How can a small helical binder hold a surface where greasy side chains lie among charged ones and exposed loop backbone? Covering the first can be favorable, but burying the others costs them their water and calls for polar partners. That is the problem posed by this site on a cytochrome c domain-containing protein from an unclassified Chloroflexota bacterium.

Target: MMRPGFLACAALVMVMAACQEPPATEPVARGRQVFRQQGCAECHRIDGSGGTLGPDLSHIATVAAGRRAGASPEEYIRESLDSPGAYVVPGYNDVMPRGLTRRLSAFEVDSLVRYLMTHR

Starting binder, 72 residues: GPLTPSYLRNQIDMTEEMIRRQKAVIRKVKAKLAKAKGKGKEERRLEAELAKDEAELKELYRMLRRLEEALA

All structures here are computed, and every verdict on binding comes from a prediction, not a measurement. Each round edits the best design so far, called the template.

## Round 1

Problem: On the binder's second helix, Lys52 grazes target Gly91 and Glu59 rests against target Leu53. Is Lys52→Asp with Glu59→Tyr an upgrade?

Solution: No, it is a large predicted downgrade. The variant finds no reliable placement on the target, and the charge reversal cannot be separated from the added ring.

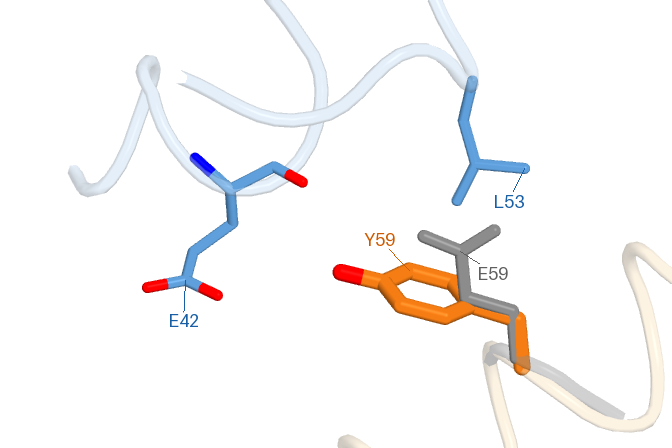
Glu59→Tyr, overlaid on the template's pose near target Glu42 and Leu53, with the old side chain gray, the new one orange and target residues blue. Here and below, any dashes link polar atoms that lie close in one sampled model; some don't hold up in repeat predictions, and the text doesn't count them.

## Round 2

Problem: Arg21, on the binder's first helix, lies against target Val95 and the like-charged Arg98, while binder Glu59 touches target Leu53. How does Arg21→Glu with Glu59→Val change binding?

Solution: It sharply erodes predicted binding, leaving no trustworthy docked structure. An acid facing target Arg98 looks attractive on paper, but either edit could be responsible.

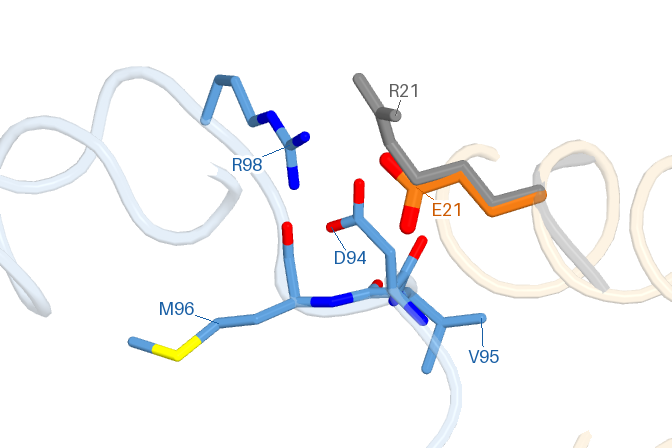
Arg21→Glu, overlaid on the template's pose near target Asp94, Val95, Met96 and Arg98.

## Round 3

Problem: Binder Gln11, on the first helix, hydrogen-bonds to the backbone of target Gln38. Should Gln11→Trp keep, gain or lose binding?

Solution: It is expected to lose a great deal. The ring touches target Gln38, Gly39 and Glu42, but the hydrogen bond disappears. Bulk is probably poor compensation on this polar patch.

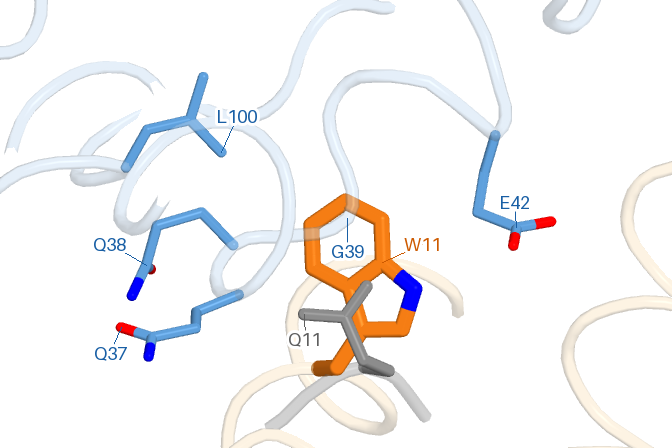
Gln11→Trp beside target Gln37, Gln38, Gly39 and Glu42.

## Round 4

Problem: Binder Glu17, on the first helix, leans on target Pro97 and hydrogen-bonds to the backbone of target Arg98. What is the likely effect of Glu17→Asp?

Solution: Likely a loss in binding. Asp keeps the hydrogen bond, and binder Gln22 gains contact with target Val95, but the shorter side chain leaves Pro97. Length seems to matter.

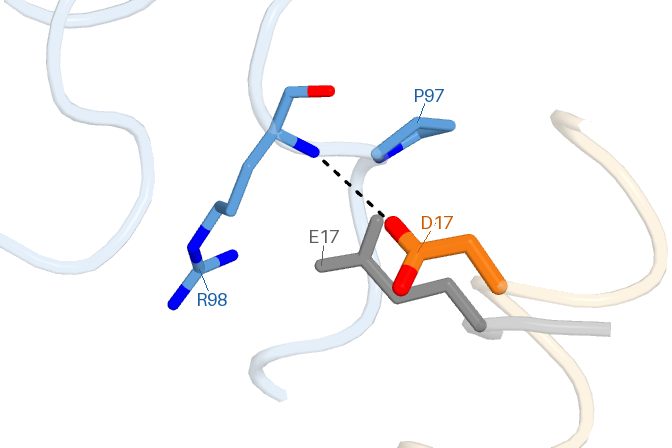
Glu17→Asp beside target Pro97 and Arg98.

## Round 5

Problem: Binder Glu17 still meets target Pro97 and the Arg98 backbone. Is Glu17→Leu a gain, a loss or a wash?

Solution: A heavy predicted loss, with no dependable binding arrangement. Leucine's side chain cannot hydrogen-bond, which may be the cause.

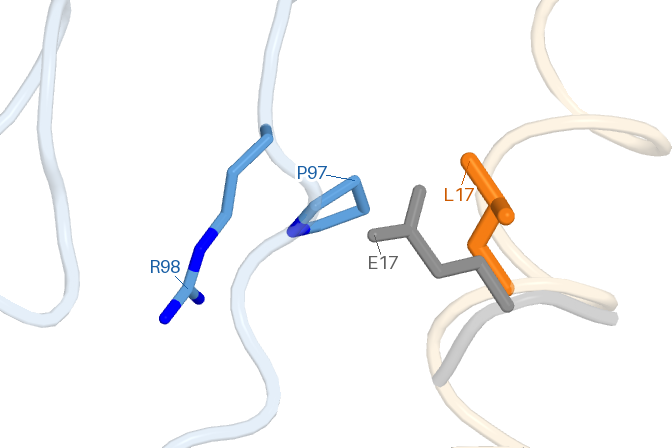
Glu17→Leu with target Pro97 and Arg98.

## Round 6

Problem: Binder Glu56, on the second helix, sits against target Leu53. Briefly, what does Glu56→Tyr do?

Solution: It greatly impairs predicted binding. Tyr still touches Leu53, while distant binder Asn10 loses its hydrogen bond to target Arg103. These contacts do not explain so large a drop.

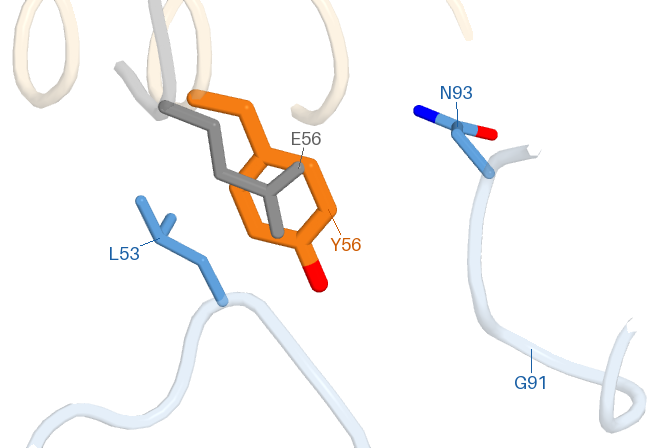
Glu56→Tyr beside target Leu53, Gly91 and Asn93.

## Round 7

Problem: Binder Glu59 also borders target Leu53. Is Glu59→Gln an upgrade?

Solution: No, it is a sideways move in the prediction, and the template stays. Gln keeps the contact, suggesting that the charge is dispensable. The bond from binder Asn10 to target Arg103 vanishes again, without evident cost.

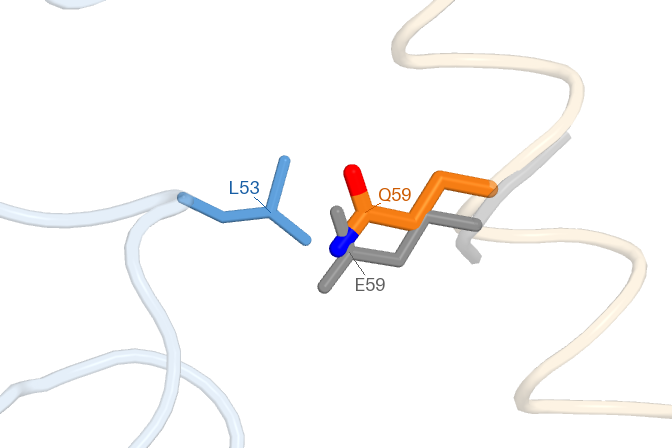
Glu59→Gln beside target Leu53.

## Round 8

Problem: On the binder's first helix, Asn10 hydrogen-bonds to target Arg103, and on its second, Leu60 touches target Leu53. How does Asn10→Leu with Leu60→Met change binding?

Solution: It boosts predicted binding, and both edits enter the template. Leu10 lies against Arg103, whose long stem offers nonpolar surface. Met60 spans target Leu53 and Val95, and binder Gln22 also reaches Val95. Better nonpolar coverage is a plausible reason, though neither edit can claim the credit alone.

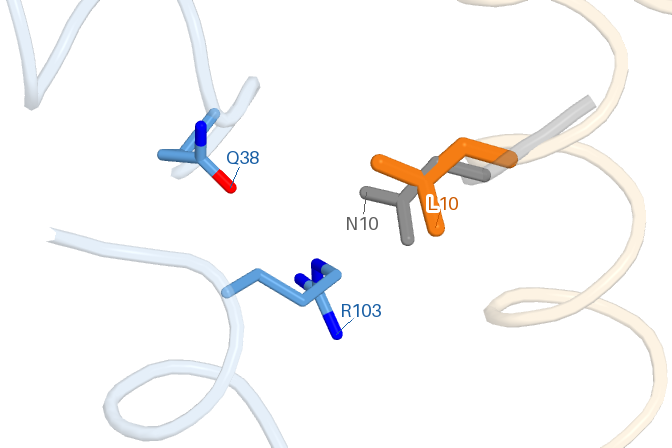
Asn10→Leu beside target Gln38 and Arg103.

## Round 9

Problem: Binder Leu67, late in the second helix, has no lasting contact with the target. Should Leu67→Tyr keep, gain or lose binding?

Solution: It is expected to gain, and Tyr67 joins the template. It rests against target Glu42 and hydrogen-bonds to it, and binder Tyr7 now bonds to Glu42 too. Tyrosine probably supplies both reach and a hydroxyl suited to the carboxylate.

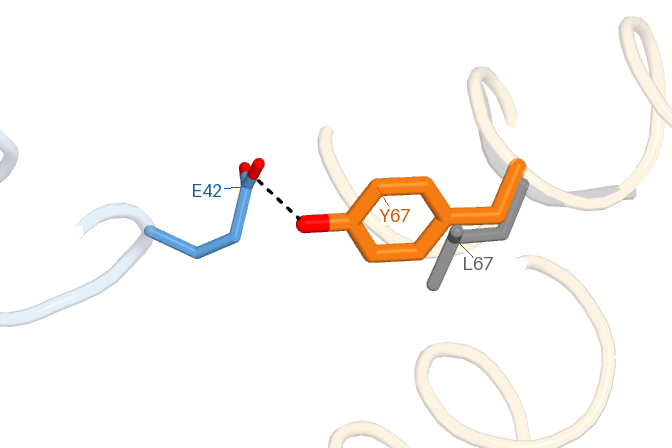
Leu67→Tyr beside target Glu42.

## Round 10

Problem: Binder Glu17 meets target Pro97 and the Arg98 backbone, while binder Arg21 covers target Val95 and Arg98. What is the likely effect of Glu17→His with Arg21→Ile?

Solution: Likely a severe loss, with no convincing complex. Replacing both long side chains may leave this target loop poorly held, but their shares are unknown.

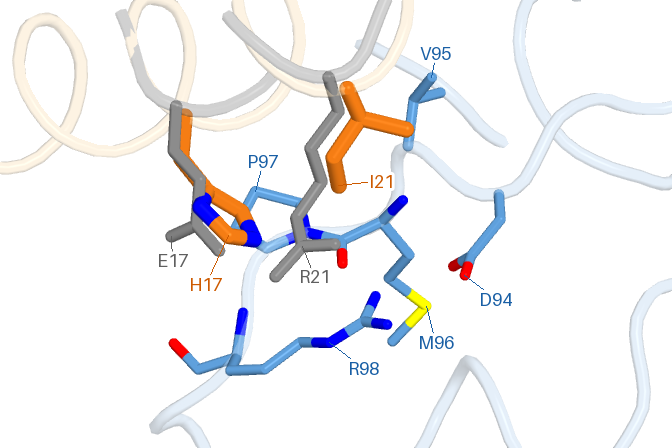
Glu17→His and Arg21→Ile, overlaid on the template's pose near target Asp94 through Arg98.

## Round 11

Problem: Binder Arg21 touches target Val95 and Arg98, and binder Lys52 now hydrogen-bonds to the backbone of target Gly91. Is Arg21→Gln with Lys52→Arg a gain, a loss or a wash?

Solution: A predicted loss. Gln21 keeps only Val95, Arg52 finds no stable partner, and binder Gln22 slips off Val95. The lost contacts apparently outweigh any relief from separating like charges.

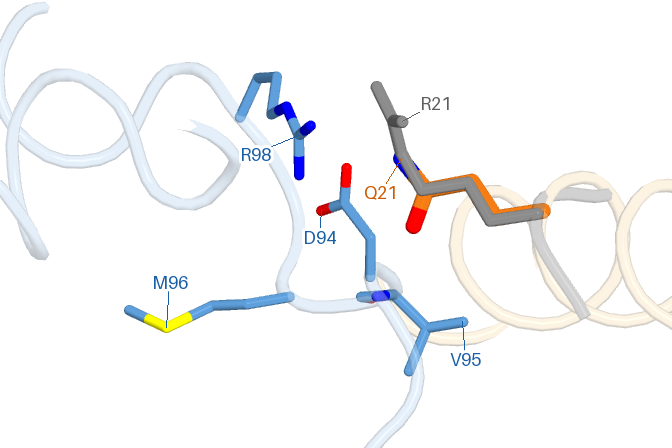
Arg21→Gln beside target Asp94, Val95, Met96 and Arg98.

## Round 12

Problem: Binder Met18, midway along the first helix, nestles against target Cys43 and Pro97. Briefly, what does Met18→Tyr do?

Solution: It badly impairs predicted binding. Tyr keeps both partners and adds target Val95 and Met96, but binder Gln22 and Met60 lose Val95. The rigid ring may crowd out its neighbors where flexible methionine fits among them.

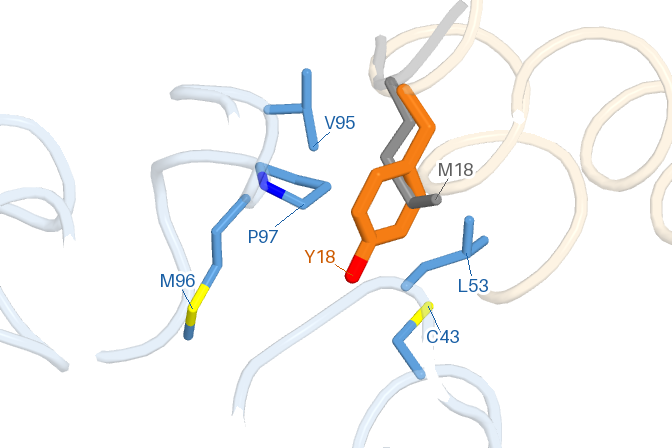
Met18→Tyr among target Cys43, Leu53, Val95, Met96 and Pro97.

## Round 13

Problem: Binder Leu10 lies against target Gln38 and Arg103, while binder Gln22 hydrogen-bonds to target Asn93 and touches Val95. Is Leu10→Lys with Gln22→Ile an upgrade?

Solution: No, it is a predicted downgrade. Lys10 disengages, perhaps repelled by Arg103. Ile22 touches both partners but cannot form the hydrogen bond, although binder Glu56 gains one to Asn93. Either edit could carry the cost.

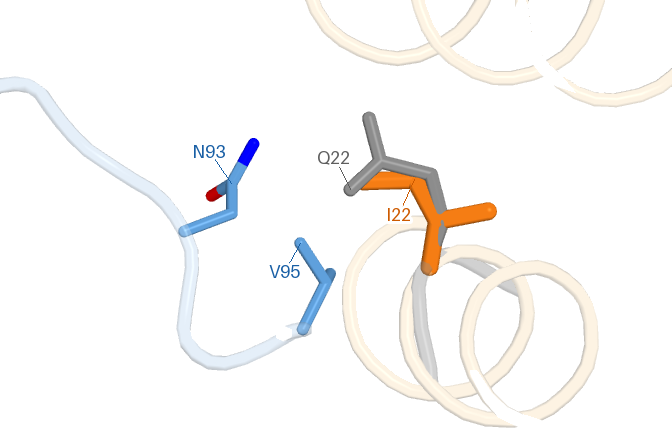
Gln22→Ile beside target Asn93 and Val95.

## Round 14

Problem: In the current template, binder Glu17 retains its hold on target Pro97 and the Arg98 backbone. How does Glu17→Leu change binding in this setting?

Solution: It erodes predicted binding. Leu keeps Pro97 but gives up the hydrogen bond. Binder Arg21 leaves Arg98 for a salt bridge and backbone hydrogen bond with target Asp94, and binder Glu56 bonds to target Asn93, yet these do not compensate. Taken with Asp17, this suggests that the position needs both packing and hydrogen bonding.

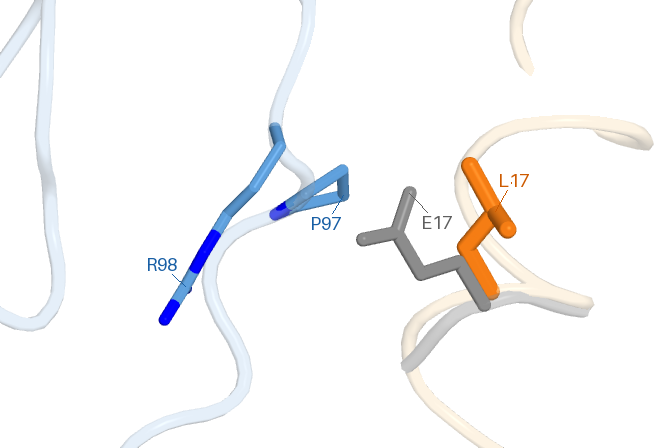
Glu17→Leu beside target Pro97 and Arg98.

## Round 15

Problem: Binder Asp53, on the second helix, hydrogen-bonds to target Asn93, and binder Met60 spans target Leu53 and Val95. Should Asp53→Ala with Met60→Leu keep, gain or lose binding?

Solution: It is expected to lose binding. Ala53 falls out of contact, and Leu60 reaches only Leu53. Binder Gln22 also loses its bond to Asn93, and binder Met63 leaves Leu53. Both shortened side chains may contribute.

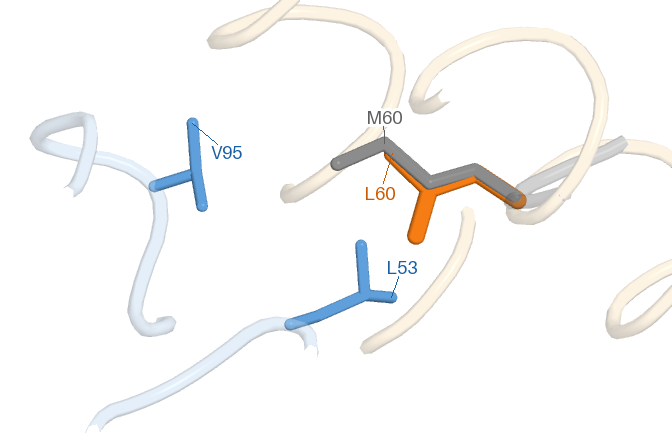
Met60→Leu beside target Leu53 and Val95.

## Round 16

Problem: Binder Tyr67 rests on target Glu42 and hydrogen-bonds to it. What is the likely effect of Tyr67→Trp?

Solution: Likely no real change, so Tyr67 stays. Trp still covers Glu42, but neither it nor binder Tyr7 hydrogen-bonds there. Aromatic contact may therefore matter more than the hydroxyl, or the larger ring may offset the missing bonds.

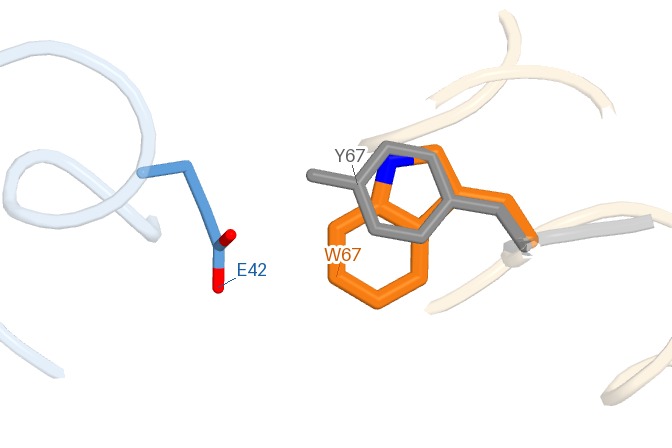
Tyr67→Trp beside target Glu42.

## Round 17

Problem: Binder Arg21 still lies across target Val95 and Arg98, close to the latter's positive charge. Is Arg21→Phe a gain, a loss or a wash?

Solution: A large predicted loss. Phe keeps both contacts and removes the like-charge pairing, though binder Gln22 loses Val95. The contacts hardly account for the size of the drop.

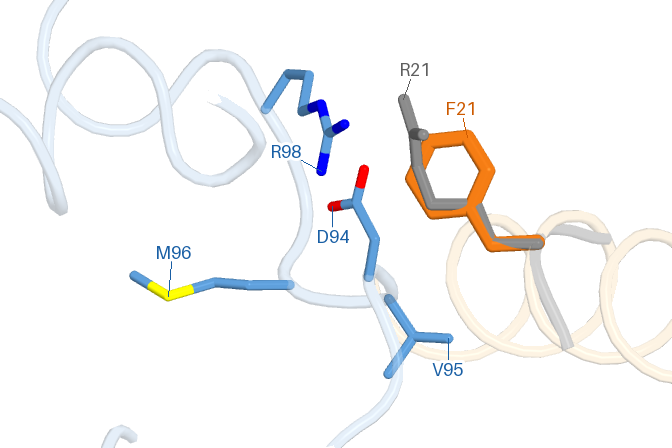
Arg21→Phe beside target Asp94, Val95, Met96 and Arg98.

## Round 18

Problem: Binder Arg21 touches target Val95 and Arg98, and binder Asp53 hydrogen-bonds to target Asn93. Briefly, what does Arg21→Tyr with Asp53→His do?

Solution: It impairs predicted binding. Both new residues preserve those contacts and binder Glu56 gains a bond to Asn93, but binder Gln22 again loses Val95. A ring at 21 may disturb that neighbor, although His53 could also contribute.

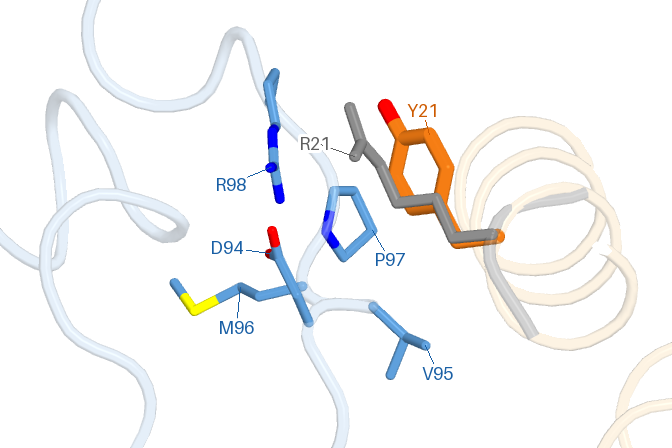
Arg21→Tyr beside target Asp94 through Arg98.

## What the target wants

The best design comes from round 9 and carries Asn10→Leu, Leu60→Met and Leu67→Tyr. It is predicted to bind far better than the start, with a confidently modelled interface.

Final binder: GPLTPSYLRLQIDMTEEMIRRQKAVIRKVKAKLAKAKGKGKEERRLEAELAKDEAELKEMYRMLRRYEEALA

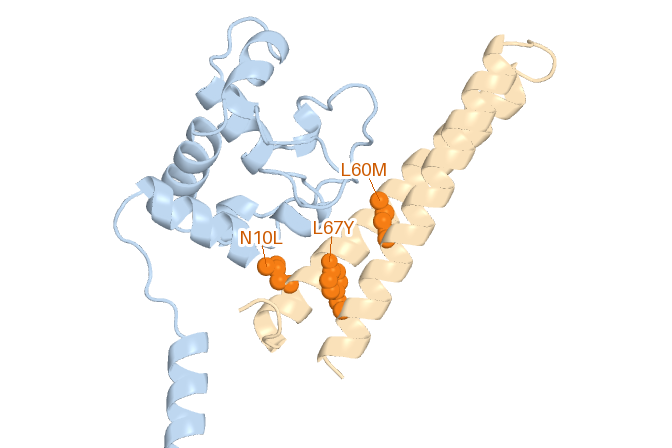
The final complex, with the target pale blue, the binder pale orange and side chains changed from the start as orange spheres.

The predictions favor flexible nonpolar side chains at the center: binder Met18 against target Cys43 and Pro97, and binder Met60 across target Leu53 and Val95. Met60 is favored together with binder Leu10, which lies against target Gln38 and Arg103. Binder position 67 suits an aromatic, Tyr or Trp, over target Glu42.

Around these, they favor keeping the polar anchors: binder Gln11 at the target's Gln38 backbone, and binder Glu17 spanning the target's Pro97 and Arg98 backbone. Binder Arg21 is preferred over Val95 and Arg98 of the target despite the like charge. With less certainty, since they change only in pairs, binder Gln22 and Asp53 suit target Asn93, and binder Lys52 suits the target's Gly91 backbone. Binder position 59 accepts Glu or Gln.

The predictions argue against the large rings tried at binder positions 11, 18, 21 and 56, and against shortening Glu17 or making it nonpolar. Extra contacts are no guarantee of better predicted binding when they displace a neighbor or sacrifice a backbone hydrogen bond.